# Side-chain substitutions in a minibinder for phosphoglycolate phosphatase

The starting design is a 63-residue minibinder with two helices, and the modelling cannot place it reliably on its target, a phosphoglycolate phosphatase from the Asgard group.

Target sequence: MTELVFCKAIVFDFDGTLADSMPFLQKIGVEIMMNHFGVSKDDATEKYVSTTGLPYEHQIKMNFLDDPRNEEAIKEFEQLKIERIYEQELFPDAELTVRELTRRGFDVFVSSSTFQPTIEEYFRRRGILELFKAIVGYKPGFEKGADHLKHISSKYNIDFGDMLFVGDSLKDYERSKDFCQFIGVVGLFDFQDFRKAGHDGQMVERLSDILEIVESDYVEFPYDD

Starting binder: SDDDDLSDEEKERKRENQITMIINTIKYMIQFLEEADDDVDDDEFKYYMDYMFRKLINLIAKL

Backbone model:
């Protein structure tokens, strides 16, 4: 039986939650392995896929142990993620989910580690910036977690008890658990990983599954008289 | 295709690569623990160590 989550505001993480980051990151990661280490595309793909589940730094260090070229490869990966961010696609059901939540009257937000002007431009280019009540990005001294959640609560007059964070990582859970409700999106981390981290609440395999779980109003029995 | 189609030389190279990956996984896990400092209680650190252990077990099982 699926328990409902009652909220008025929904805050989405970007990478791995709204954005289908894995194919984008794989493309970059495979190119870097080929360019820096001279391995074939097939070999780089096998190395990348067999270590998917780890941050790229760990993937490189495990696949090319003690190689002096590792530091530069890792640095270029982080650089290309930024330079190529507009190539990153949303999940197929992301726009539909946000549009339906907005139609139902939820206040929908984005909370992202991406710099504020960049994440705004990302959604502007896709023609859906206006679906969101606000997009909250990174600034020095102002980052995802407590900073963003307190900002949303204060600026938009939303109690934490009425707020839901939707994220795909254990750090998203850790950063939000002391403030608001959380729904996990299965991806890199599965049901068991979130359970071990202490999240006993709802999790979904696809973003659109939250449409069956979230509710904006309490419905009490109509014995009123 | 599967392993049954491999030449004797290809089978030996595959086994050598598997052994190398096992050794690299172990060595990197040791380095990762040594470099962790105060992060050993972090849930994502614990996840990555568990991932590497599961990978190691699977690699050994395929030998």
């Amino acid at each position: 039986m699926t328990e409902l989550v009652f909220c008025k505001a929904i805050v989405f993480d970007f990478d791995g939650t709204l954005a289908d980051s894995m194919p984008f990151l794989q493309k970059i990661g495979v190119e870097i392995m080929m360019n820096h280490f001279g391995v074939s595309k097939d070999d780089a793909t096998e190395k990348y896929v067999s270590t998917t589940g780890l941050p790229y730094e760990h993937q490189i260090k495990m696949n090319f142990l003690d190689d002096p070229r590792n530091e530069e490869a890792i640095k270029e990966f982080e650089q290309l993620k930024i330079e190529r961010i507009y190539e990153q696609e949303l999940f197929p059901d992301a726009e539909l989910t946000v549009r339906e939540l907005t139609r139902r009257g939820f206040d929908v937000f984005v909370s992202s580690s991406t710099f504020q002007p960049t994440i705004e431009e990302y959604f502007r280019r896709r023609g859906i910036l206006e679906l969101f009540k606000a997009i909250v990005g990174y600034k020095p001294g102002f980052e995802k977690g407590a900073d963003h959640l307190k900002h949303i609560s204060s600026k938009y007059n939303i109690d934490f008890g009425d707020m839901l964070f939707v994220g795909d990582s254990l750090k998203d859970y850790e950063r939000s658990k002391d403030f608001c409700q959380f729904i996990g999106v299965v991806g890199l981390f599965d049901f068991q990983d979130f359970r071990k981290a202490g999240h006993d609440g709802q999790m979904v395999e696809r973003l659109s599954d939250i449409l069956e779980i979230v509710e904006s109003d309490y419905v009490e029995f109509p014995y009123d008289d | 295709s599967d392993d049954d189609d491999l030449s004797d030389e290809e089978k030996e190279r595959k086994r050598e690569n598997q052994i190398t990956m096992i050794i690299n996984t172990i060595k990197y896990m040791i380095q990762f623990l040594e470099e962790a400092d105060d992060d050993v209680d972090d849930d994502e650190f614990k996840y990555y160590m568990d991932y590497m252990f599961r990978k190691l077990i699977n690699l050994i099982a395929k030998l």

All structures and binding outcomes here are computed, and none has been checked by experiment. Each variant is compared with the parent sequence, meaning the best design so far. Substitutions always refer to the binder.

## N17->L in the starting design

Q: What does N17->L do to the interaction with the target?

A: It is predicted to loosen it. Leucine replaces a polar amide on helix 1, but neither design has a reliable pose, so contacts cannot explain the result.

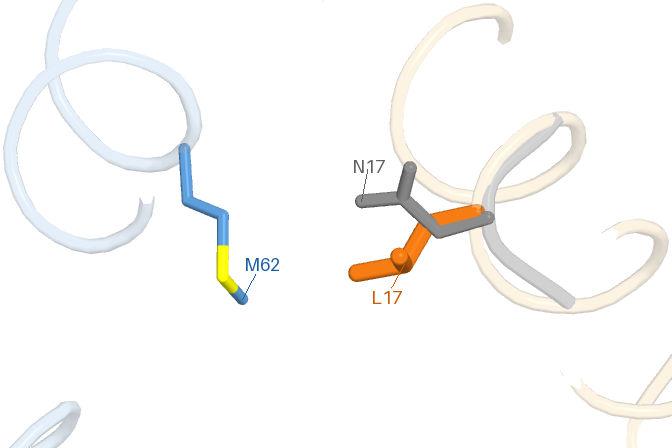
N17->L near target M62, with the parent laid onto the new pose (old side chain gray, new orange, target residues blue). Only one of the repeated predictions is pictured each time, with dashes for its possible hydrogen bonds; the text counts only contacts that most of the models share.

## M52->V

Q: Does M52->V bind more poorly than the parent sequence, as my colleague thinks, or not?

A: It does, in the prediction. Valine is shorter and less suited to a helix, which might matter here on helix 2, but both placements are uncertain.

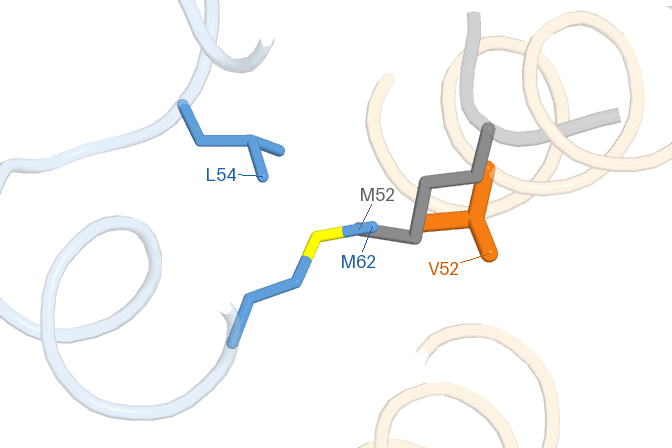
M52->V with target L54 and M62.

## Y51->M

Q: With Y51->M, would the complex be more or less stable?

A: More stable, as modelled. The binder now has a credible pose, with M51 on helix 2 resting against target loop residues G53 and L54. Flexible methionine may fit this loop better than a bulky ring. The substitution is carried forward.

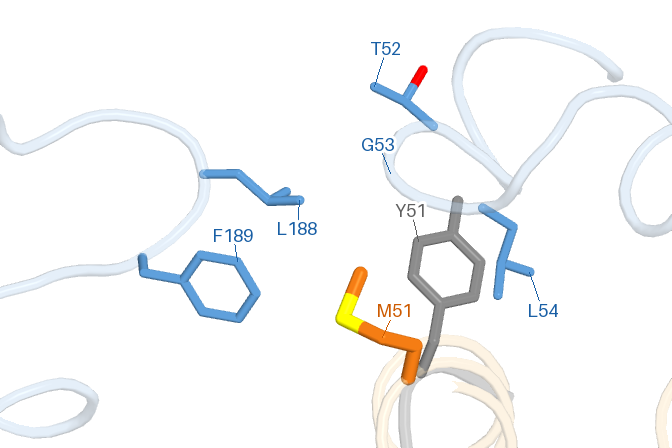
Y51->M with target G53, L54 and F189, the parent laid onto the new pose.

## Q31->Y

Q: Can I order Q31->Y without worrying about losing binding?

A: No, binding is expected to drop. Binder Q31 on helix 1 hydrogen-bonds to target D66, and with tyrosine the pose becomes uncertain. The rigid ring may be unable to reproduce that bond.

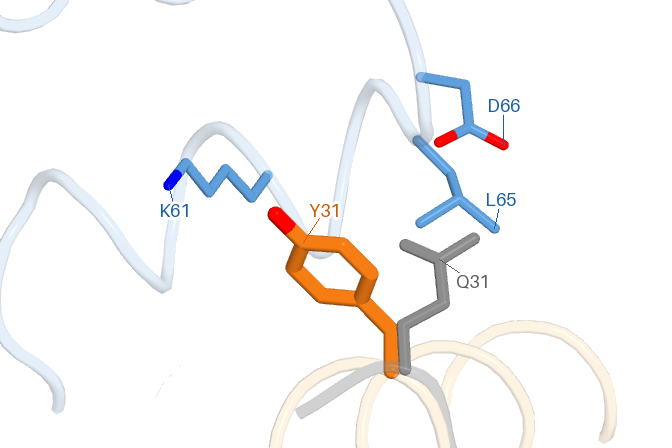
Q31->Y with target K61, L65 and D66.

## M52->W

Q: Up, down or flat: how does M52->W affect binding?

A: Sharply down, by prediction. Binder M52 nestles against target L54, H58 and M62. Tryptophan is probably too large for that space, and no dependable pose remains.

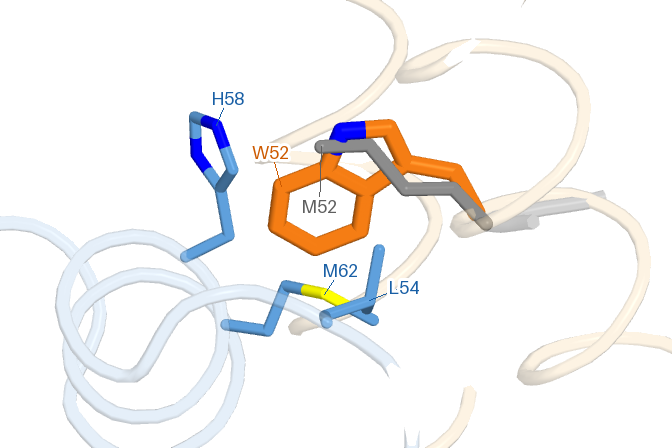
M52->W laid onto the parent's pose, with target L54, H58 and M62.

## Y28->I

Q: What happens to the interaction with Y28->I?

A: The modelled interaction loosens greatly. Binder Y28 on helix 1 hydrogen-bonds to target H58 and lies against target H58, K61, M62 and L65. Isoleucine has neither the hydroxyl nor the broad ring, which may be why the variant cannot be placed reliably.

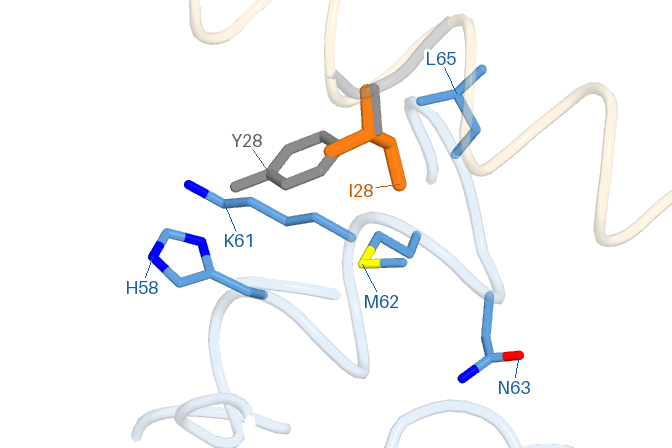
Y28->I laid onto the parent's pose, with target H58, K61, M62 and L65.

## Q31->M

Q: My colleague and I disagree about Q31->M. Does it bind more poorly than the parent sequence?

A: Yes, it is predicted to, and its placement is doubtful. Methionine is about as long as glutamine but cannot donate a hydrogen bond to target D66, suggesting that polarity matters here.

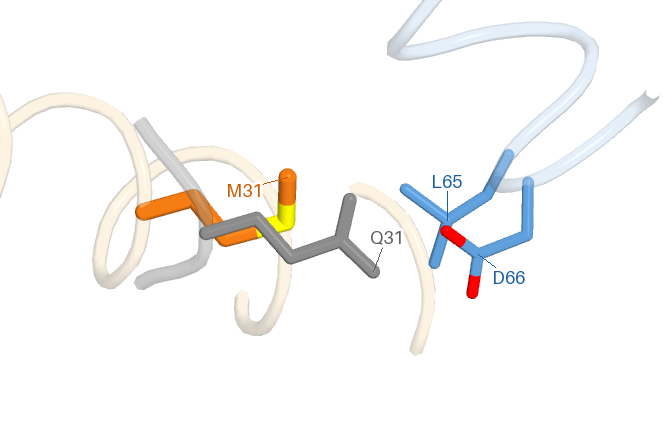
Q31->M with target L65 and D66.

## M52->E

Q: Would M52->E make the complex more or less stable?

A: Far less stable, as computed, with no trustworthy pose. Putting a carboxylate where methionine meets the nonpolar target residues L54 and M62 is probably costly, since the charge would have to shed water.

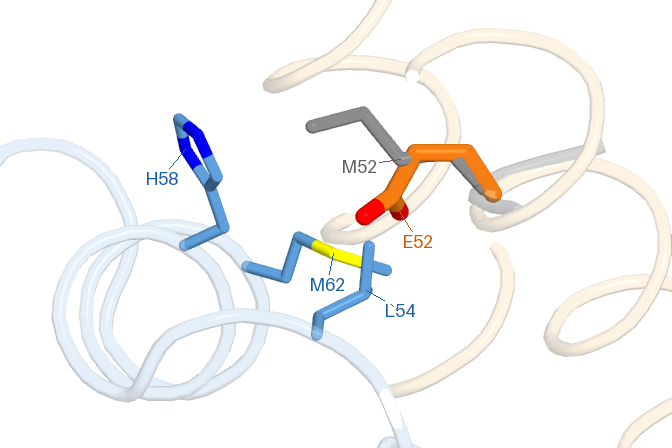
M52->E laid onto the parent's pose, with target L54, H58 and M62.

## K55->I

Q: Can I order K55->I and expect to keep binding?

A: Yes, predicted binding improves greatly. On helix 2, lysine touches target S50 and T51 and hydrogen-bonds to the backbone of target T52. Isoleucine instead sits against target T51, L54 and M62.

Covering this largely nonpolar patch apparently outweighs losing the hydrogen bond, along with the contacts of binder M21 with target N63 and binder M52 with target H58. The parent sequence now carries Y51->M/K55->I.

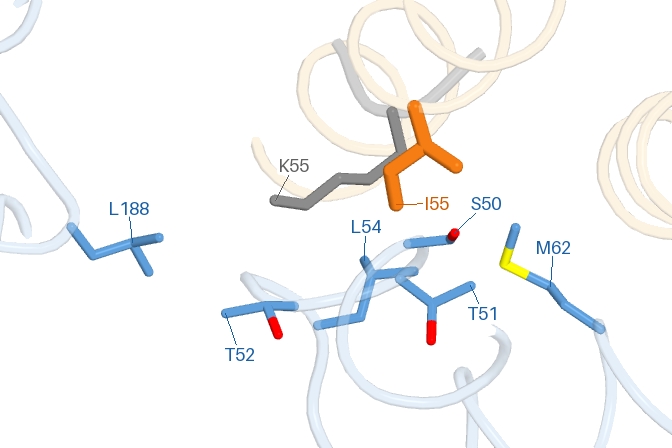
K55->I with target S50, T51, T52, L54 and M62.

## K27->L

Q: Does K27->L send binding up, down or leave it flat?

A: Far down, in the model. Binder K27 on helix 1 leans on target L65, whereas the variant adopts a different pose in which leucine meets target P117. The added nonpolar surface may encourage a poorer docking arrangement.

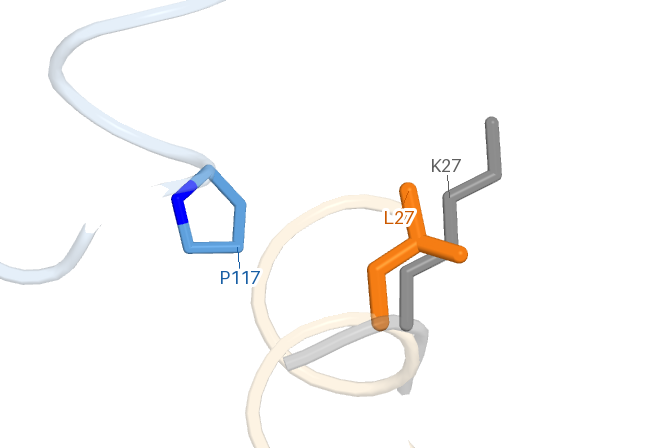
K27->L with target P117, the parent laid onto the new pose.

## M21->T

Q: How does M21->T change the interaction?

A: It is predicted to loosen it substantially. Binder M21 reaches from helix 1 to target K47, while threonine, probably too short, makes no lasting contact. New contacts of binder N24, Y48 and M52 with target L65, L54 and H58, respectively, do not compensate.

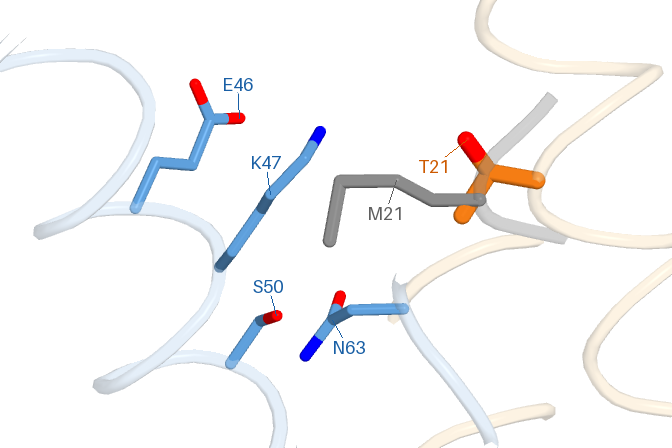
M21->T with target E46, K47, S50 and N63.

## M51->E

Q: A colleague asks whether M51->E binds more poorly than the parent sequence. What is your opinion?

A: Its computed binding is weaker. Methionine touches target G53, L54 and F189, of which glutamate keeps only L54, so a charge seems ill suited to this surface. Binder R54 also loses its salt bridge to target D193, although binder M52 regains target H58.

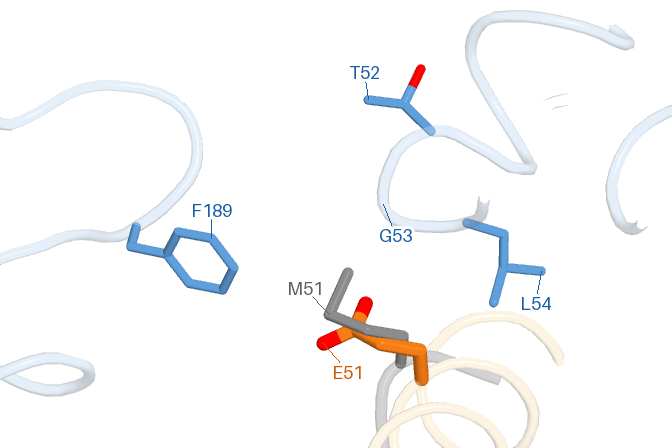
M51->E with target G53, L54 and F189.

## Y28->V

Q: If Y28->V goes in, is the complex more or less stable?

A: Much less stable, by prediction, and the pose is no longer clear. Like isoleucine, valine presumably cannot span target H58, K61, M62 and L65, and its side chain offers no hydrogen bond.

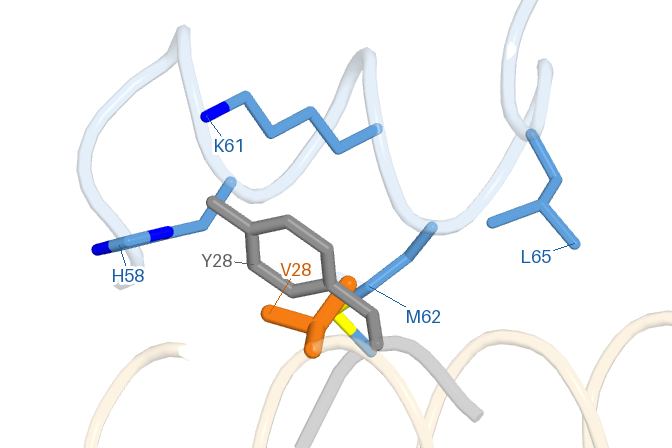
Y28->V with target H58, K61, M62 and L65.

## Q31->K

Q: Can I order Q31->K without sacrificing binding?

A: Yes, binding is expected to hold steady. A salt bridge replaces the hydrogen bond to target D66, which seems to accept either kind of polar partner. With no clear gain, the parent sequence keeps Q31.

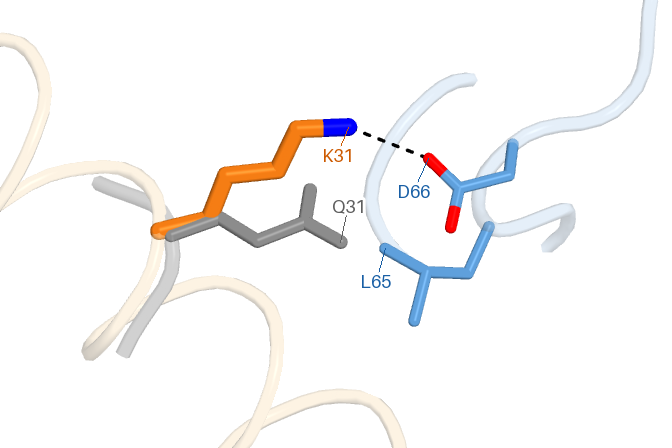
Q31->K with target L65 and D66.

## I55->W

Q: Up, down or flat: where does I55->W take binding?

A: Steeply down, as modelled, leaving the placement unresolved. Tryptophan probably overfills the space that isoleucine occupies beside target T51, L54 and M62, so being hydrophobic does not appear to be enough.

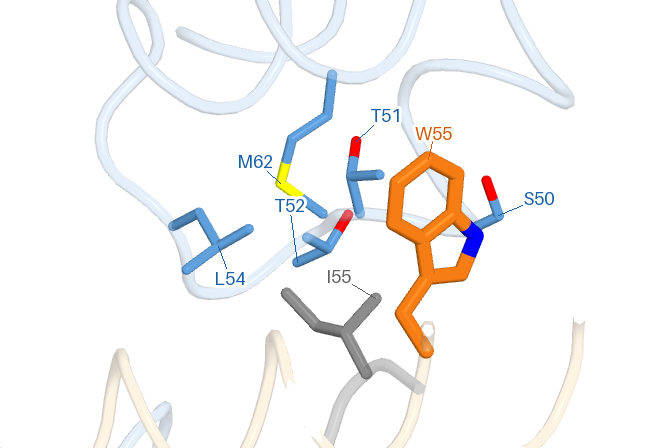
I55->W with target T51, L54 and M62.

## R54->H

Q: What does R54->H do to the interaction?

A: It loosens the predicted interaction. Binder R54 on helix 2 forms a salt bridge with target D193, despite the nearby positive charge of target K196. Histidine, shorter and mostly neutral, finds no consistent partner. Losing the bridge seems to outweigh the added contacts of binder N24 with target L65 and binder M52 with target H58.

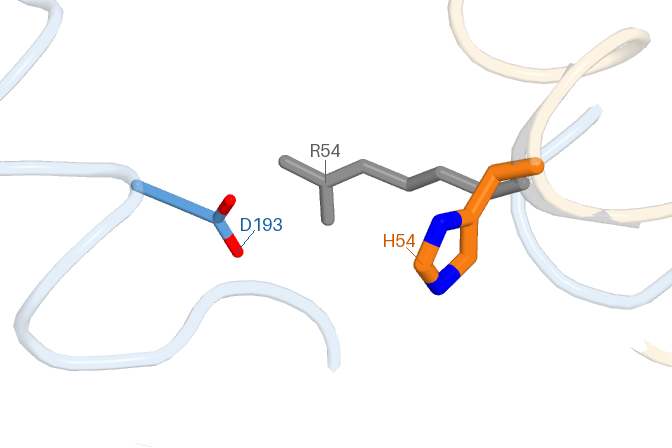
R54->H with target D193.

## N17->L in the Y51->M/K55->I background

Q: Does N17->L bind more poorly than the current parent sequence, as my colleague thinks, or not?

A: No, it is predicted to bind more strongly. Asparagine has no persistent contact, while leucine lies against target D43 and E46, presumably along their carbon portions. Binder R13 also gains a salt bridge to target D43, and binder Q18 a hydrogen bond to target E46.

The same substitution hurts the starting design, so its benefit may depend on helix 2 already holding the binder in place. It is carried forward.

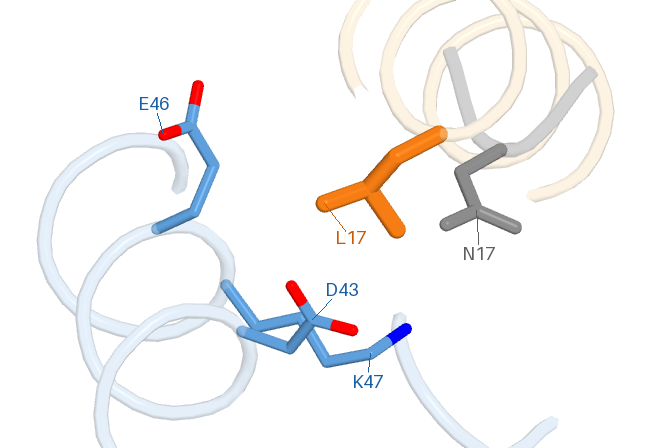
N17->L with target D43, E46 and K47.

## F32->L

Q: Would the complex be more or less stable with F32->L?

A: About equally stable, as computed. Binder F32 on helix 1 rests on target H58, which leucine only grazes. Binder M52 picks up contact with that histidine, perhaps compensating, while binder Y47 loses its hydrogen bond to the backbone of target G53. The parent sequence keeps F32.

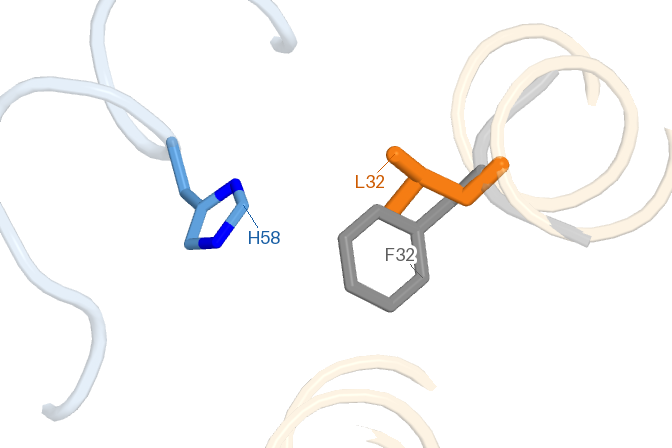
F32->L with target H58.

## What this target wants from a binder

The best design carries N17->L/Y51->M/K55->I. Its interface is confidently modelled, and its predicted binding is far better than that of the start.

Final binder: SDDDDLSDEEKERKRELQITMIINTIKYMIQFLEEADDDVDDDEFKYYMDMMFRILINLIAKL

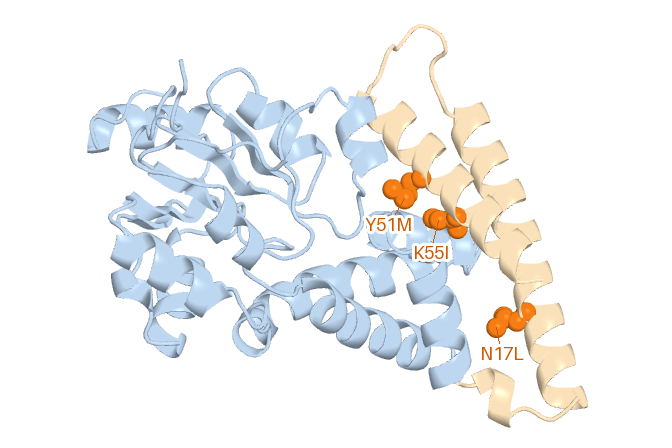
The final complex, with the target pale blue, the binder pale orange and side chains that differ from the start as orange spheres.

On binder helix 2, the predictions favor medium-sized nonpolar side chains, M51, M52 and I55, gathered around target L54. Beside them, binder R54 supplies a long, positive side chain for target D193.

On binder helix 1, they favor tyrosine at 28 for the surface around target H58 and M62, methionine at 21 to reach target K47, and lysine at 27 beside target L65. Binder position 31 does best with a polar partner for target D66, either glutamine or lysine. Leucine at 17 helps once M51 and I55 are present in the binder, and position 32 accepts phenylalanine or leucine.

The predictions argue against tryptophan at binder positions 52 or 55, glutamate at 51 or 52, and isoleucine or valine at 28. They also disfavor threonine at 21, leucine at 27, tyrosine or methionine at 31, and histidine at 54.